Designing an antibody Fv against the HicA toxin

This site on HicA, the toxin of a gammaproteobacterial toxin-antitoxin system, poses a problem of mixed chemistry. Its largely helical surface sets aliphatic side chains among polar and charged ones, so a binder must cover the former while leaving the latter access to water or a bonding partner.

The target sequence is: MTKIIYTNVITAFKGAGTSMRCQEAKALLRKLDFELKDGRRGGHKVYTHPHIASFTSGSLNCDHGRNPEIKKPYIKKIIKVLEKYENELVKYLEKRNE

The starting Fv is: VH: QVQLQESGPGLVKPSETLSLTCTVSGFSSSDYFDHWVRQAPGKGLEWLGVITDKGNAGYNTPFTSRLTISVDTSKNQFSLKLSSVTAADTAVYYCARSIFGALDHWGQGTLVTVSS VL: EIVLTQSPDFQSVTPKEKVTITCRASQSVVNLLHWYQQKPDQSPKLLIKHATGLVSGIPSRFSGSGSGTDFTLTINSLEAEDAATYYCQQTYGLRSTFGQGTKLEIK

The two are predicted to dock like this:
Amino acid sequence: MTKIIYTNVITAFKGAGTSMRCQEAKALLRKLDFELKDGRRGGHKVYTHPHIASFTSGSLNCDHGRNPEIKKPYIKKIIKVLEKYENELVKYLEKRNE
Amino acid sequence: QVQLQESGPGLVKPSETLSLTCTVSGFSSSDYFDHWVRQAPGKGLEWLGVITDKGNAGYNTPFTSRLTISVDTSKNQFSLKLSSVTAADTAVYYCARSIFGALDHWGQGTLVTVSS
Amino acid sequence: EIVLTQSPDFQSVTPKEKVTITCRASQSVVNLLHWYQQKPDQSPKLLIKHATGLVSGIPSRFSGSGSGTDFTLTINSLEAEDAATYYCQQTYGLRSTFGQGTKLEIK
Repeated sequence: MTKIIYTNVITAFKGAGTSMRCQEAKALLRKLDFELKDGRRGGHKVYTHPHIASFTSGSLNCDHGRNPEIKKPYIKKIIKVLEKYENELVKYLEKRNE
Repeated sequence: QVQLQESGPGLVKPSETLSLTCTVSGFSSSDYFDHWVRQAPGKGLEWLGVITDKGNAGYNTPFTSRLTISVDTSKNQFSLKLSSVTAADTAVYYCARSIFGALDHWGQGTLVTVSS
Repeated sequence: EIVLTQSPDFQSVTPKEKVTITCRASQSVVNLLHWYQQKPDQSPKLLIKHATGLVSGIPSRFSGSGSGTDFTLTINSLEAEDAATYYCQQTYGLRSTFGQGTKLEIK
């Protein structure tokens, strides 16, 4: 079942079109136990994974407004991170559910 | 194009085990997940569970004690066994396949009646 | 469990009119919400995946919108063949769920 969790998350990013609400992108990353921290600038966010040693960090920008969004270039970067670390993420999620 | 076909007995006695097989034909180039969904007469769709091609299954909460889903990749089949059936298990049973979450391919469905 | 509540349960509509059907989730499902059409005595057929993605072969009069908890299926110019029951489904949770269905009839 842990591969289904990974698949659902990457599917949501792949299905987003040109943008995604920032709170939803954060929720998706948190399903895989990424941690998000505010960067030095207001919309800048840094995501890390405390259990994937080979991954250092990624970044995204939330635009300003009532419902901040992230744009397609950041969505594509997140997808690339998820694809690159798929095996590590799935293995981590299997151990988490033990 | 992937095609799915349910097979199995249409009548099952109460307290016995409902057993169905889904035969899949056609080729999928992507990872996939195989599902069982049912629909009681006049009612909505109810998701029962899912299985991967490696045999890892997950079940909807009400069915965790009664439902077993299995796969036989050498025959391109996956199966459902639902134990201790009652009249409430009377439904049309569908098999379906997803690639990216949505159920892209559905079988035609088979009615299973639980009756003495 | 994530509950999906559709509205309305039933609607009688005139051809050529615009129809909207809503699906509300008890918690955010992001965009992992799909729409199906089921005609009497037929299997469900996928119309929209990931909230807004029109499936290949589905007429362009169908569209989907929304994210998070509030989703809408729209039929911009209803045709007689669109008489069916429509279901939303979420695949965000470990256990998938369907809405209760919306039945459309043609006047």

All structures and binding effects here are inferred by computation rather than observed. Binder residues carry H: or L: for the heavy or light chain and are numbered sequentially along each, while target residues have no prefix. Each mutant is built from, and compared with, the incumbent, the best design so far.

Introducing H:Phe33Tyr leaves predicted affinity about the same. Both rings lie against Ile4 and Thr7 from CDR-H1, and the hydroxyl adds a hydrogen bond to Thr7, perhaps only repaying the cost of leaving water. The starting design remains the incumbent.

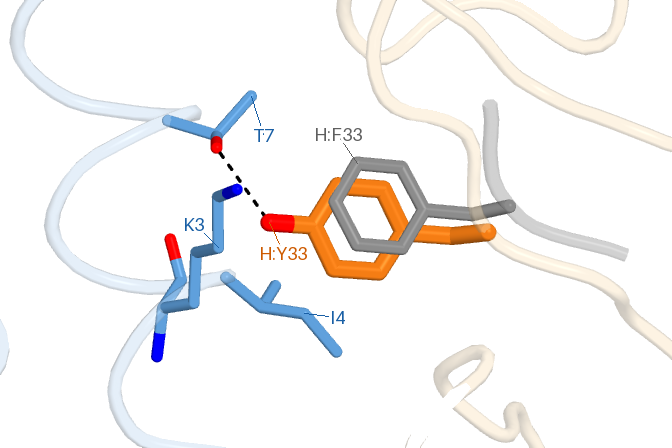
H:Phe33Tyr, with the old side chain gray, the new one orange, and target residues Lys3, Ile4 and Thr7 blue. Throughout, dashed lines are the polar contacts of just the one model drawn; some don't hold up in repeat predictions, and the text doesn't count them.

With H:Phe100Asp present, the binder's hold is predicted to tighten greatly. Either side chain in CDR-H3 only grazes the target, phenylalanine at Thr11 and aspartate at Thr7 and Thr11, so contacts do not explain the gain. A small charged group may suit such a loosely contacting position better than a hydrophobic ring. This mutant becomes the incumbent.

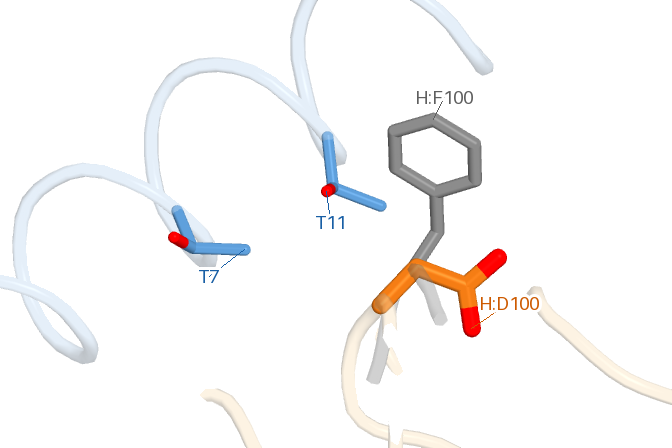
H:Phe100Asp beside Thr7 and Thr11.

For H:Val50Met/H:Asn56Trp/L:Tyr92Trp, the prediction is a large affinity loss. In CDR-H2, methionine keeps valine's contact with Ile4 and position 56 stays peripheral. In CDR-L3, tryptophan still covers Leu28 and Lys31, but the backbone hydrogen bond to Lys31 disappears, as does L:Leu32 packing against Thr11. Added bulk may disturb the fit.

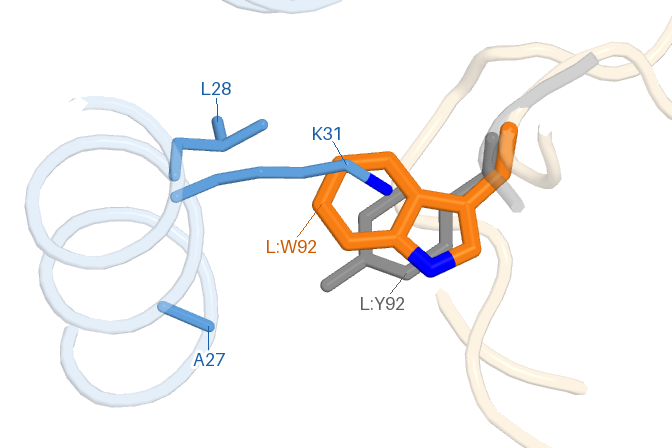
L:Tyr92Trp beside Ala27, Leu28 and Lys31.

What H:Val50Phe/L:Leu32Ser/L:Thr91His does to modelled binding is reduce it sharply. In the incumbent, the valine meets Ile4, the leucine covers Asn8, Thr11 and Ala12, and the threonine backbone bonds to Asn8. The mutant cannot be placed reliably, so its contacts are unknown.

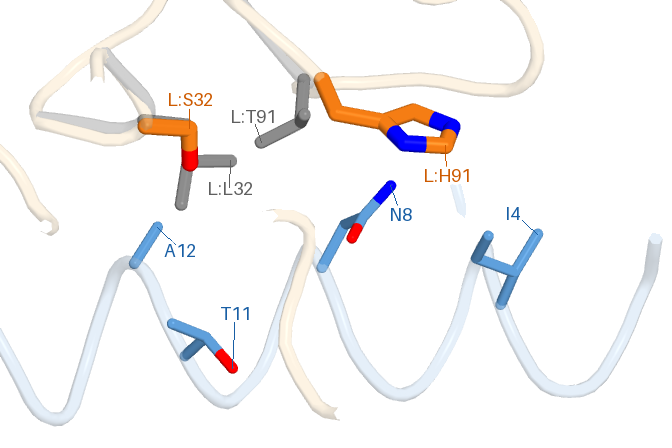
L:Leu32Ser/L:Thr91His laid onto the incumbent's pose, with Ile4, Asn8, Thr11 and Ala12.

The H:Phe33Trp/H:Asp100Gln/L:Val30Lys/L:Leu32Tyr mutant is predicted to be much the weaker binder. It too lacks a trustworthy pose. Three packing residues grow at once: H:Phe33 against Lys3, Ile4 and Thr7, L:Val30 against Glu24 and Leu28, and L:Leu32 against Asn8, Thr11 and Ala12. Crowding is one possible cause.

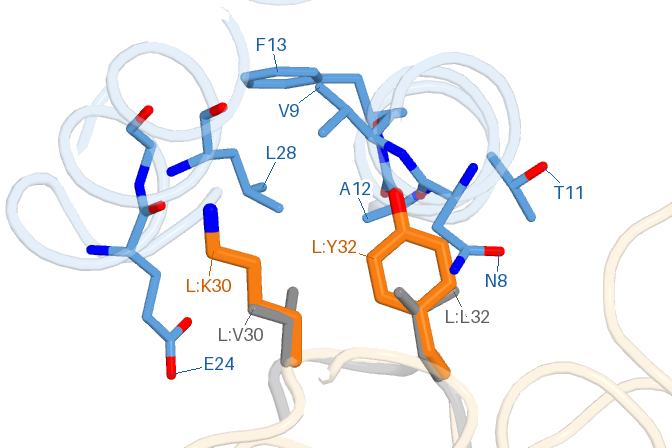
L:Val30Lys/L:Leu32Tyr laid onto the incumbent's pose, near Asn8, Thr11, Ala12, Glu24 and Leu28.

With H:Phe33Tyr/L:Gly93Ser/L:Leu94Val in place, the Fv is expected to bind better. Tyrosine again adds its bond to Thr7. In CDR-L3, serine brushes Asn8 where glycine brushed Lys31, and valine adds Ile4 to leucine's contacts with Met1 and Ile5. H:Val50 now meets Met1. Since tyrosine alone was neutral earlier, the light-chain pair may matter, though neither is isolated. All three are carried forward.

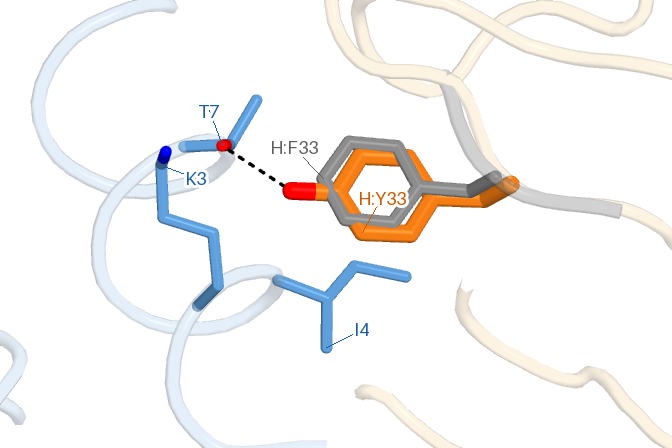
H:Phe33Tyr beside Lys3, Ile4 and Thr7.

Introducing H:Ala57Met/H:Asp100Gln/L:Ser28His/L:Val30Leu greatly decreases predicted affinity. The original heavy-chain residues hardly reach the target, whereas in CDR-L1 the serine hydrogen-bonds to Glu24 and the valine rests against Glu24 and Leu28. Larger residues may fit poorly there, but no dependable pose emerges to check this.

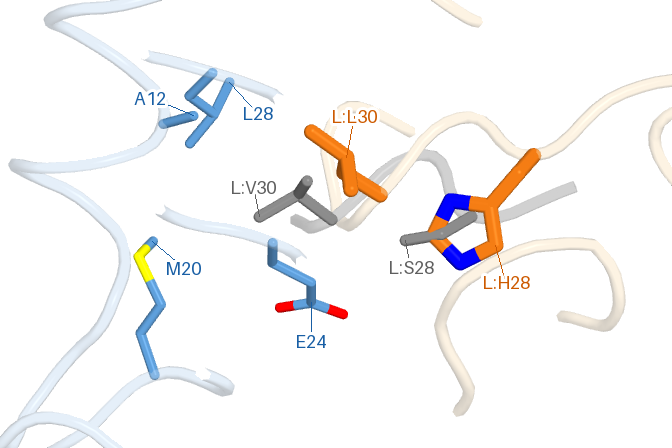
L:Ser28His/L:Val30Leu with Ala12, Met20, Glu24 and Leu28.

With L:Thr91Gln present, the modelled hold loosens greatly. The backbone bond to Asn8 survives, and H:Asp100 gains packing against Thr11. However, H:Tyr33 leaves Lys3, L:Ser28 loses its bond to Glu24, and L:Asn31 loses its bond to the Gly15 backbone. The longer side chain seems to unsettle contacts well beyond CDR-L3.

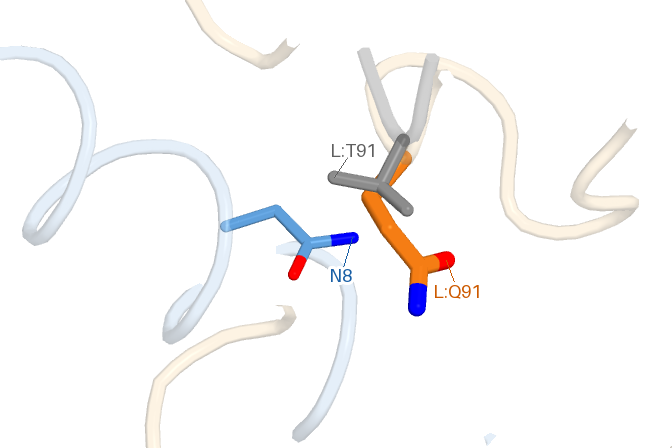
L:Thr91Gln beside Asn8.

For H:Asp31Glu/H:Ile99Met/L:Leu32Gly/L:Tyr92Thr, a large affinity loss is predicted. The binder shifts on the target. Aspartate's salt bridge to Lys3 gives way to a glutamate near the like-charged Glu83, while position 99 stays marginal. Glycine and threonine merely skim the surface, and losing the broad packing of leucine and tyrosine may be what lets the pose slip.

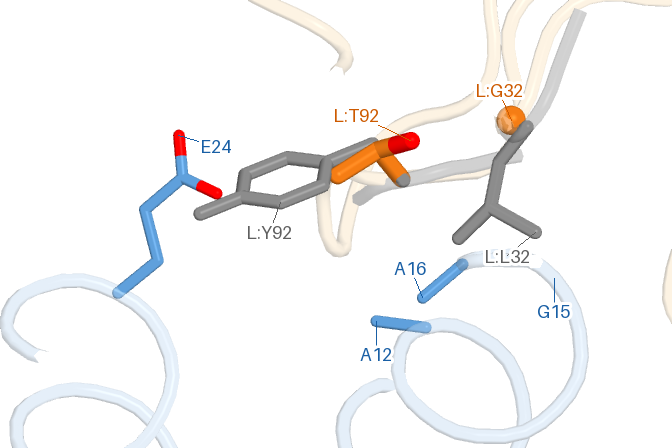
L:Leu32Gly/L:Tyr92Thr, with the old binder laid onto the new pose near Ala12, Gly15, Ala16 and Glu24.

The computed effect of L:Ser28Tyr is to reduce binding sharply. A hydrogen bond to Glu24 becomes ring packing, probably a poor exchange for a carboxylate. Thr11 gains contact with H:Asp100 but loses L:Leu32 and L:His50, and H:Asp31 approaches the like charge of Glu86.

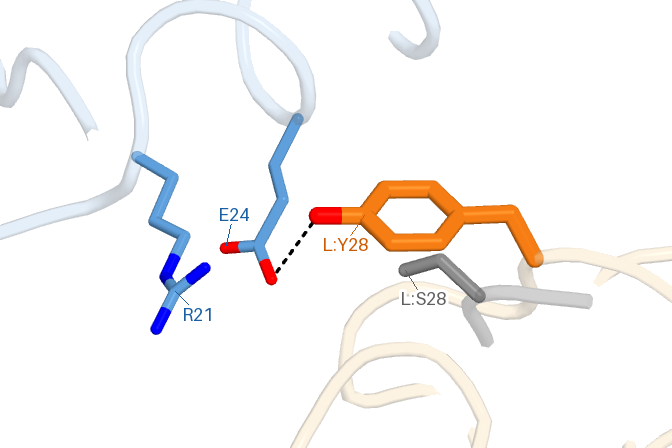
L:Ser28Tyr beside Arg21 and Glu24.

The H:Val50Gln/L:His50Ser/L:Ser93His mutant is the weaker binder in prediction. Glutamine keeps valine's contact with Met1, and position 93 still just brushes Asn8. In CDR-L2, serine scarcely reaches Thr11, against which histidine packed. That loss may contribute, even though H:Asp100 now packs there.

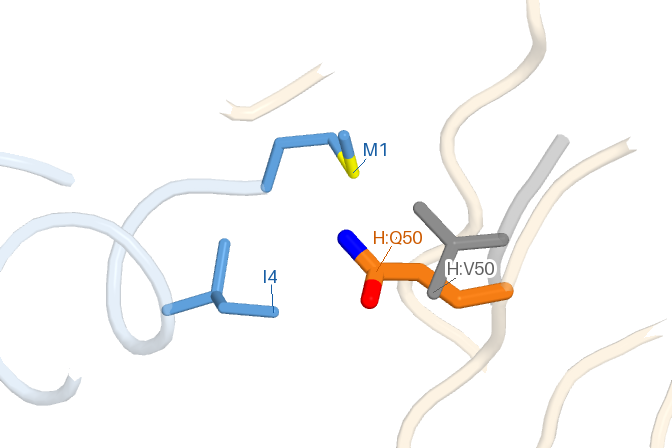
H:Val50Gln beside Met1 and Ile4.

With H:Ala57Val/H:Asp100Met/L:Asn31Val in place, the Fv is expected to bind far worse. Both heavy-chain positions stay marginal. Asparagine lies against Ala12 and hydrogen-bonds to the backbone of Ala12 and Gly15, whereas valine has no polar side-chain group and simply leans on Gly15. The L:Tyr92 backbone bond to Lys31 also goes, along with some packing at Met1 and Ile5.

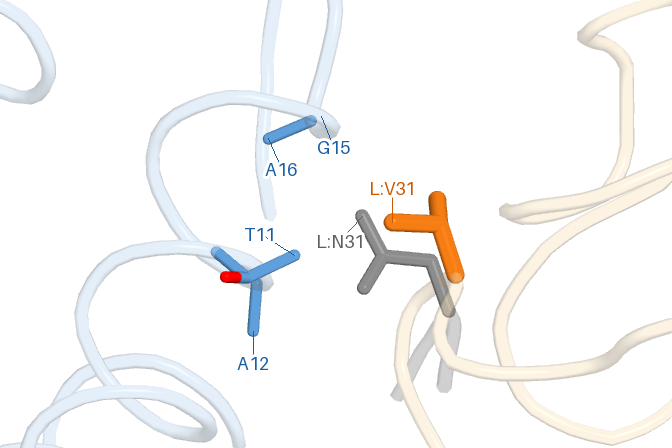
L:Asn31Val beside Thr11, Ala12, Gly15 and Ala16.

Introducing H:Val50Ile/L:Asn31Thr/L:His50Gln/L:Tyr92Leu greatly decreases computed affinity. Isoleucine meets Ile4 instead of Met1, and glutamine preserves contact with Thr11. Threonine fails to reproduce asparagine's bonds to the target backbone, and leucine gives up Leu28 and Lys31 for a backbone bond to Asn8. New packing elsewhere, at Ile4 and Ala12, apparently cannot compensate.

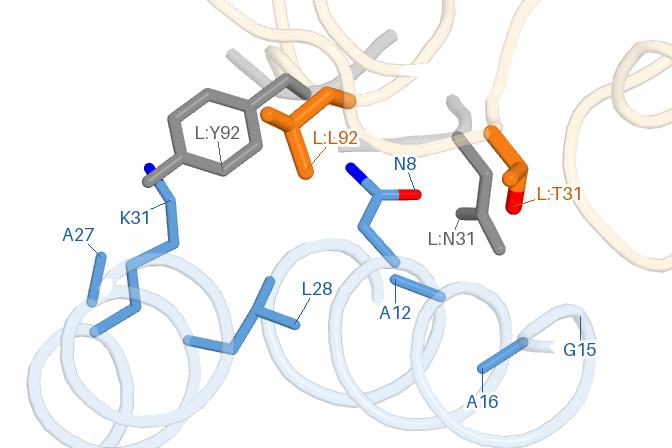
L:Asn31Thr/L:Tyr92Leu near Asn8, Ala12, Gly15, Leu28 and Lys31.

With L:Asn31His present, the hold is predicted to loosen. Histidine rests against Gly15 without asparagine's bonds to the Ala12 and Gly15 backbone, and L:Tyr92 loses its backbone bond to Lys31. This single substitution suggests that polarity is insufficient here and that the amide's size and geometry matter.

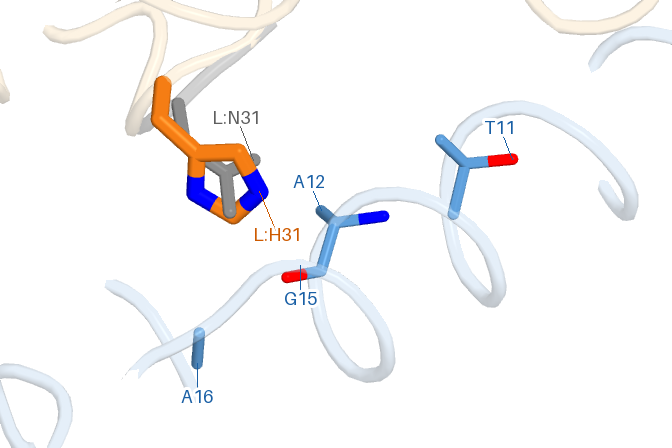
L:Asn31His beside Thr11, Ala12, Gly15 and Ala16.

For L:Tyr92Asp, the prediction is a large affinity loss. Aspartate forms a salt bridge with Lys31 but surrenders the backbone bond and the ring's packing against Leu28 and Lys31. Glu24 changes partner from L:Ser28 to L:Ser67, and L:Leu32 leaves Thr11. Lysine has a long hydrocarbon stem, and covering it together with Leu28 appears to be worth more than pairing its charge.

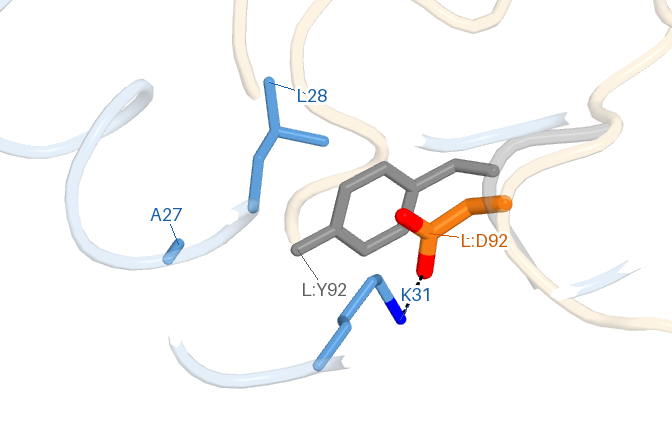
L:Tyr92Asp beside Ala27, Leu28 and Lys31.

What H:Thr52Asp/H:Gly58Asp/L:Ser28Thr/L:Thr91Ser does to modelled binding is improve it. Both CDR-H2 positions still only graze Met1, threonine keeps the hydrogen bond to Glu24, and serine keeps the backbone bond to Asn8. These unchanged contacts leave the gain unexplained. All four substitutions pass into the new incumbent.

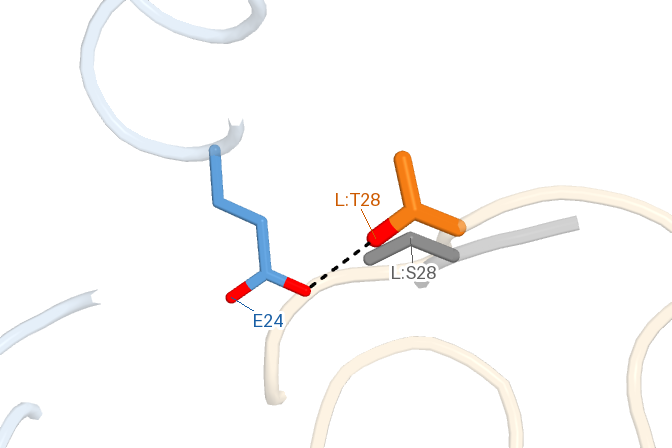
L:Ser28Thr beside Glu24.

The L:Val30Ala mutant is predicted to be the weaker binder. Alanine keeps Leu28 but loses valine's contact with Glu24, and Thr11 exchanges L:Leu32 for H:Asp100. Valine's branched side chain probably fills space that a lone methyl cannot, and the incumbent stands.

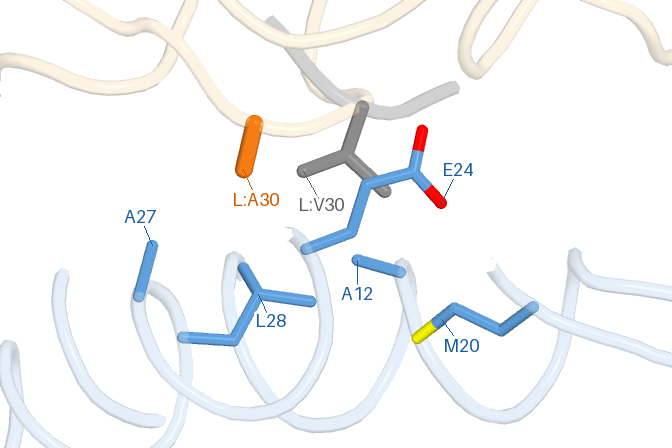
L:Val30Ala beside Ala12, Met20, Glu24, Ala27 and Leu28.

The best design overall carries H:Phe33Tyr/H:Thr52Asp/H:Gly58Asp/H:Phe100Asp and L:Ser28Thr/L:Thr91Ser/L:Gly93Ser/L:Leu94Val. It is predicted to bind far better than the start, with a confidently modelled interface.

Its sequence is: VH: QVQLQESGPGLVKPSETLSLTCTVSGFSSSDYYDHWVRQAPGKGLEWLGVIDDKGNADYNTPFTSRLTISVDTSKNQFSLKLSSVTAADTAVYYCARSIDGALDHWGQGTLVTVSS VL: EIVLTQSPDFQSVTPKEKVTITCRASQTVVNLLHWYQQKPDQSPKLLIKHATGLVSGIPSRFSGSGSGTDFTLTINSLEAEDAATYYCQQSYSVRSTFGQGTKLEIK

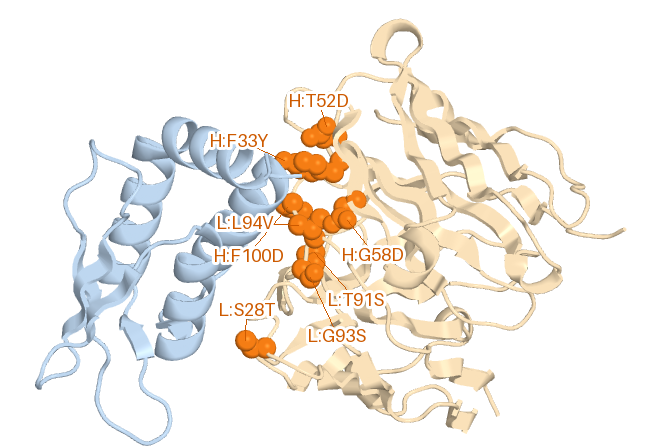
The final complex, with the target pale blue, the binder pale orange and the side chains that differ from the start as orange spheres.

Against this target, the predictions favor a closely fitted light chain. CDR-L1 does best with a small hydroxyl residue at L:28 for Glu24, valine at L:30 against Glu24 and Leu28, asparagine at L:31 for the Ala12 and Gly15 backbone, and leucine at L:32 across Asn8, Thr11 and Ala12. L:His50 also covers Thr11. In CDR-L3 they favor serine or threonine at L:91, whose backbone bonds to Asn8, tyrosine at L:92 over Leu28 and Lys31, and an aliphatic residue at L:94 by Met1, Ile4 and Ile5. The preferences at L:32, L:50 and L:94 are less certain, since these positions change only in combination with others.

On the heavy chain, the predictions favor keeping H:Asp31 paired with Lys3, phenylalanine or tyrosine at H:33 over Ile4 and Thr7, and aspartate rather than phenylalanine at H:100, while H:Val50 and H:Asn56 cover Met1. They argue against adding bulk at L:28 or L:91, trimming L:Val30, replacing the amide of L:Asn31, or trading the packing of L:Tyr92 for a salt bridge.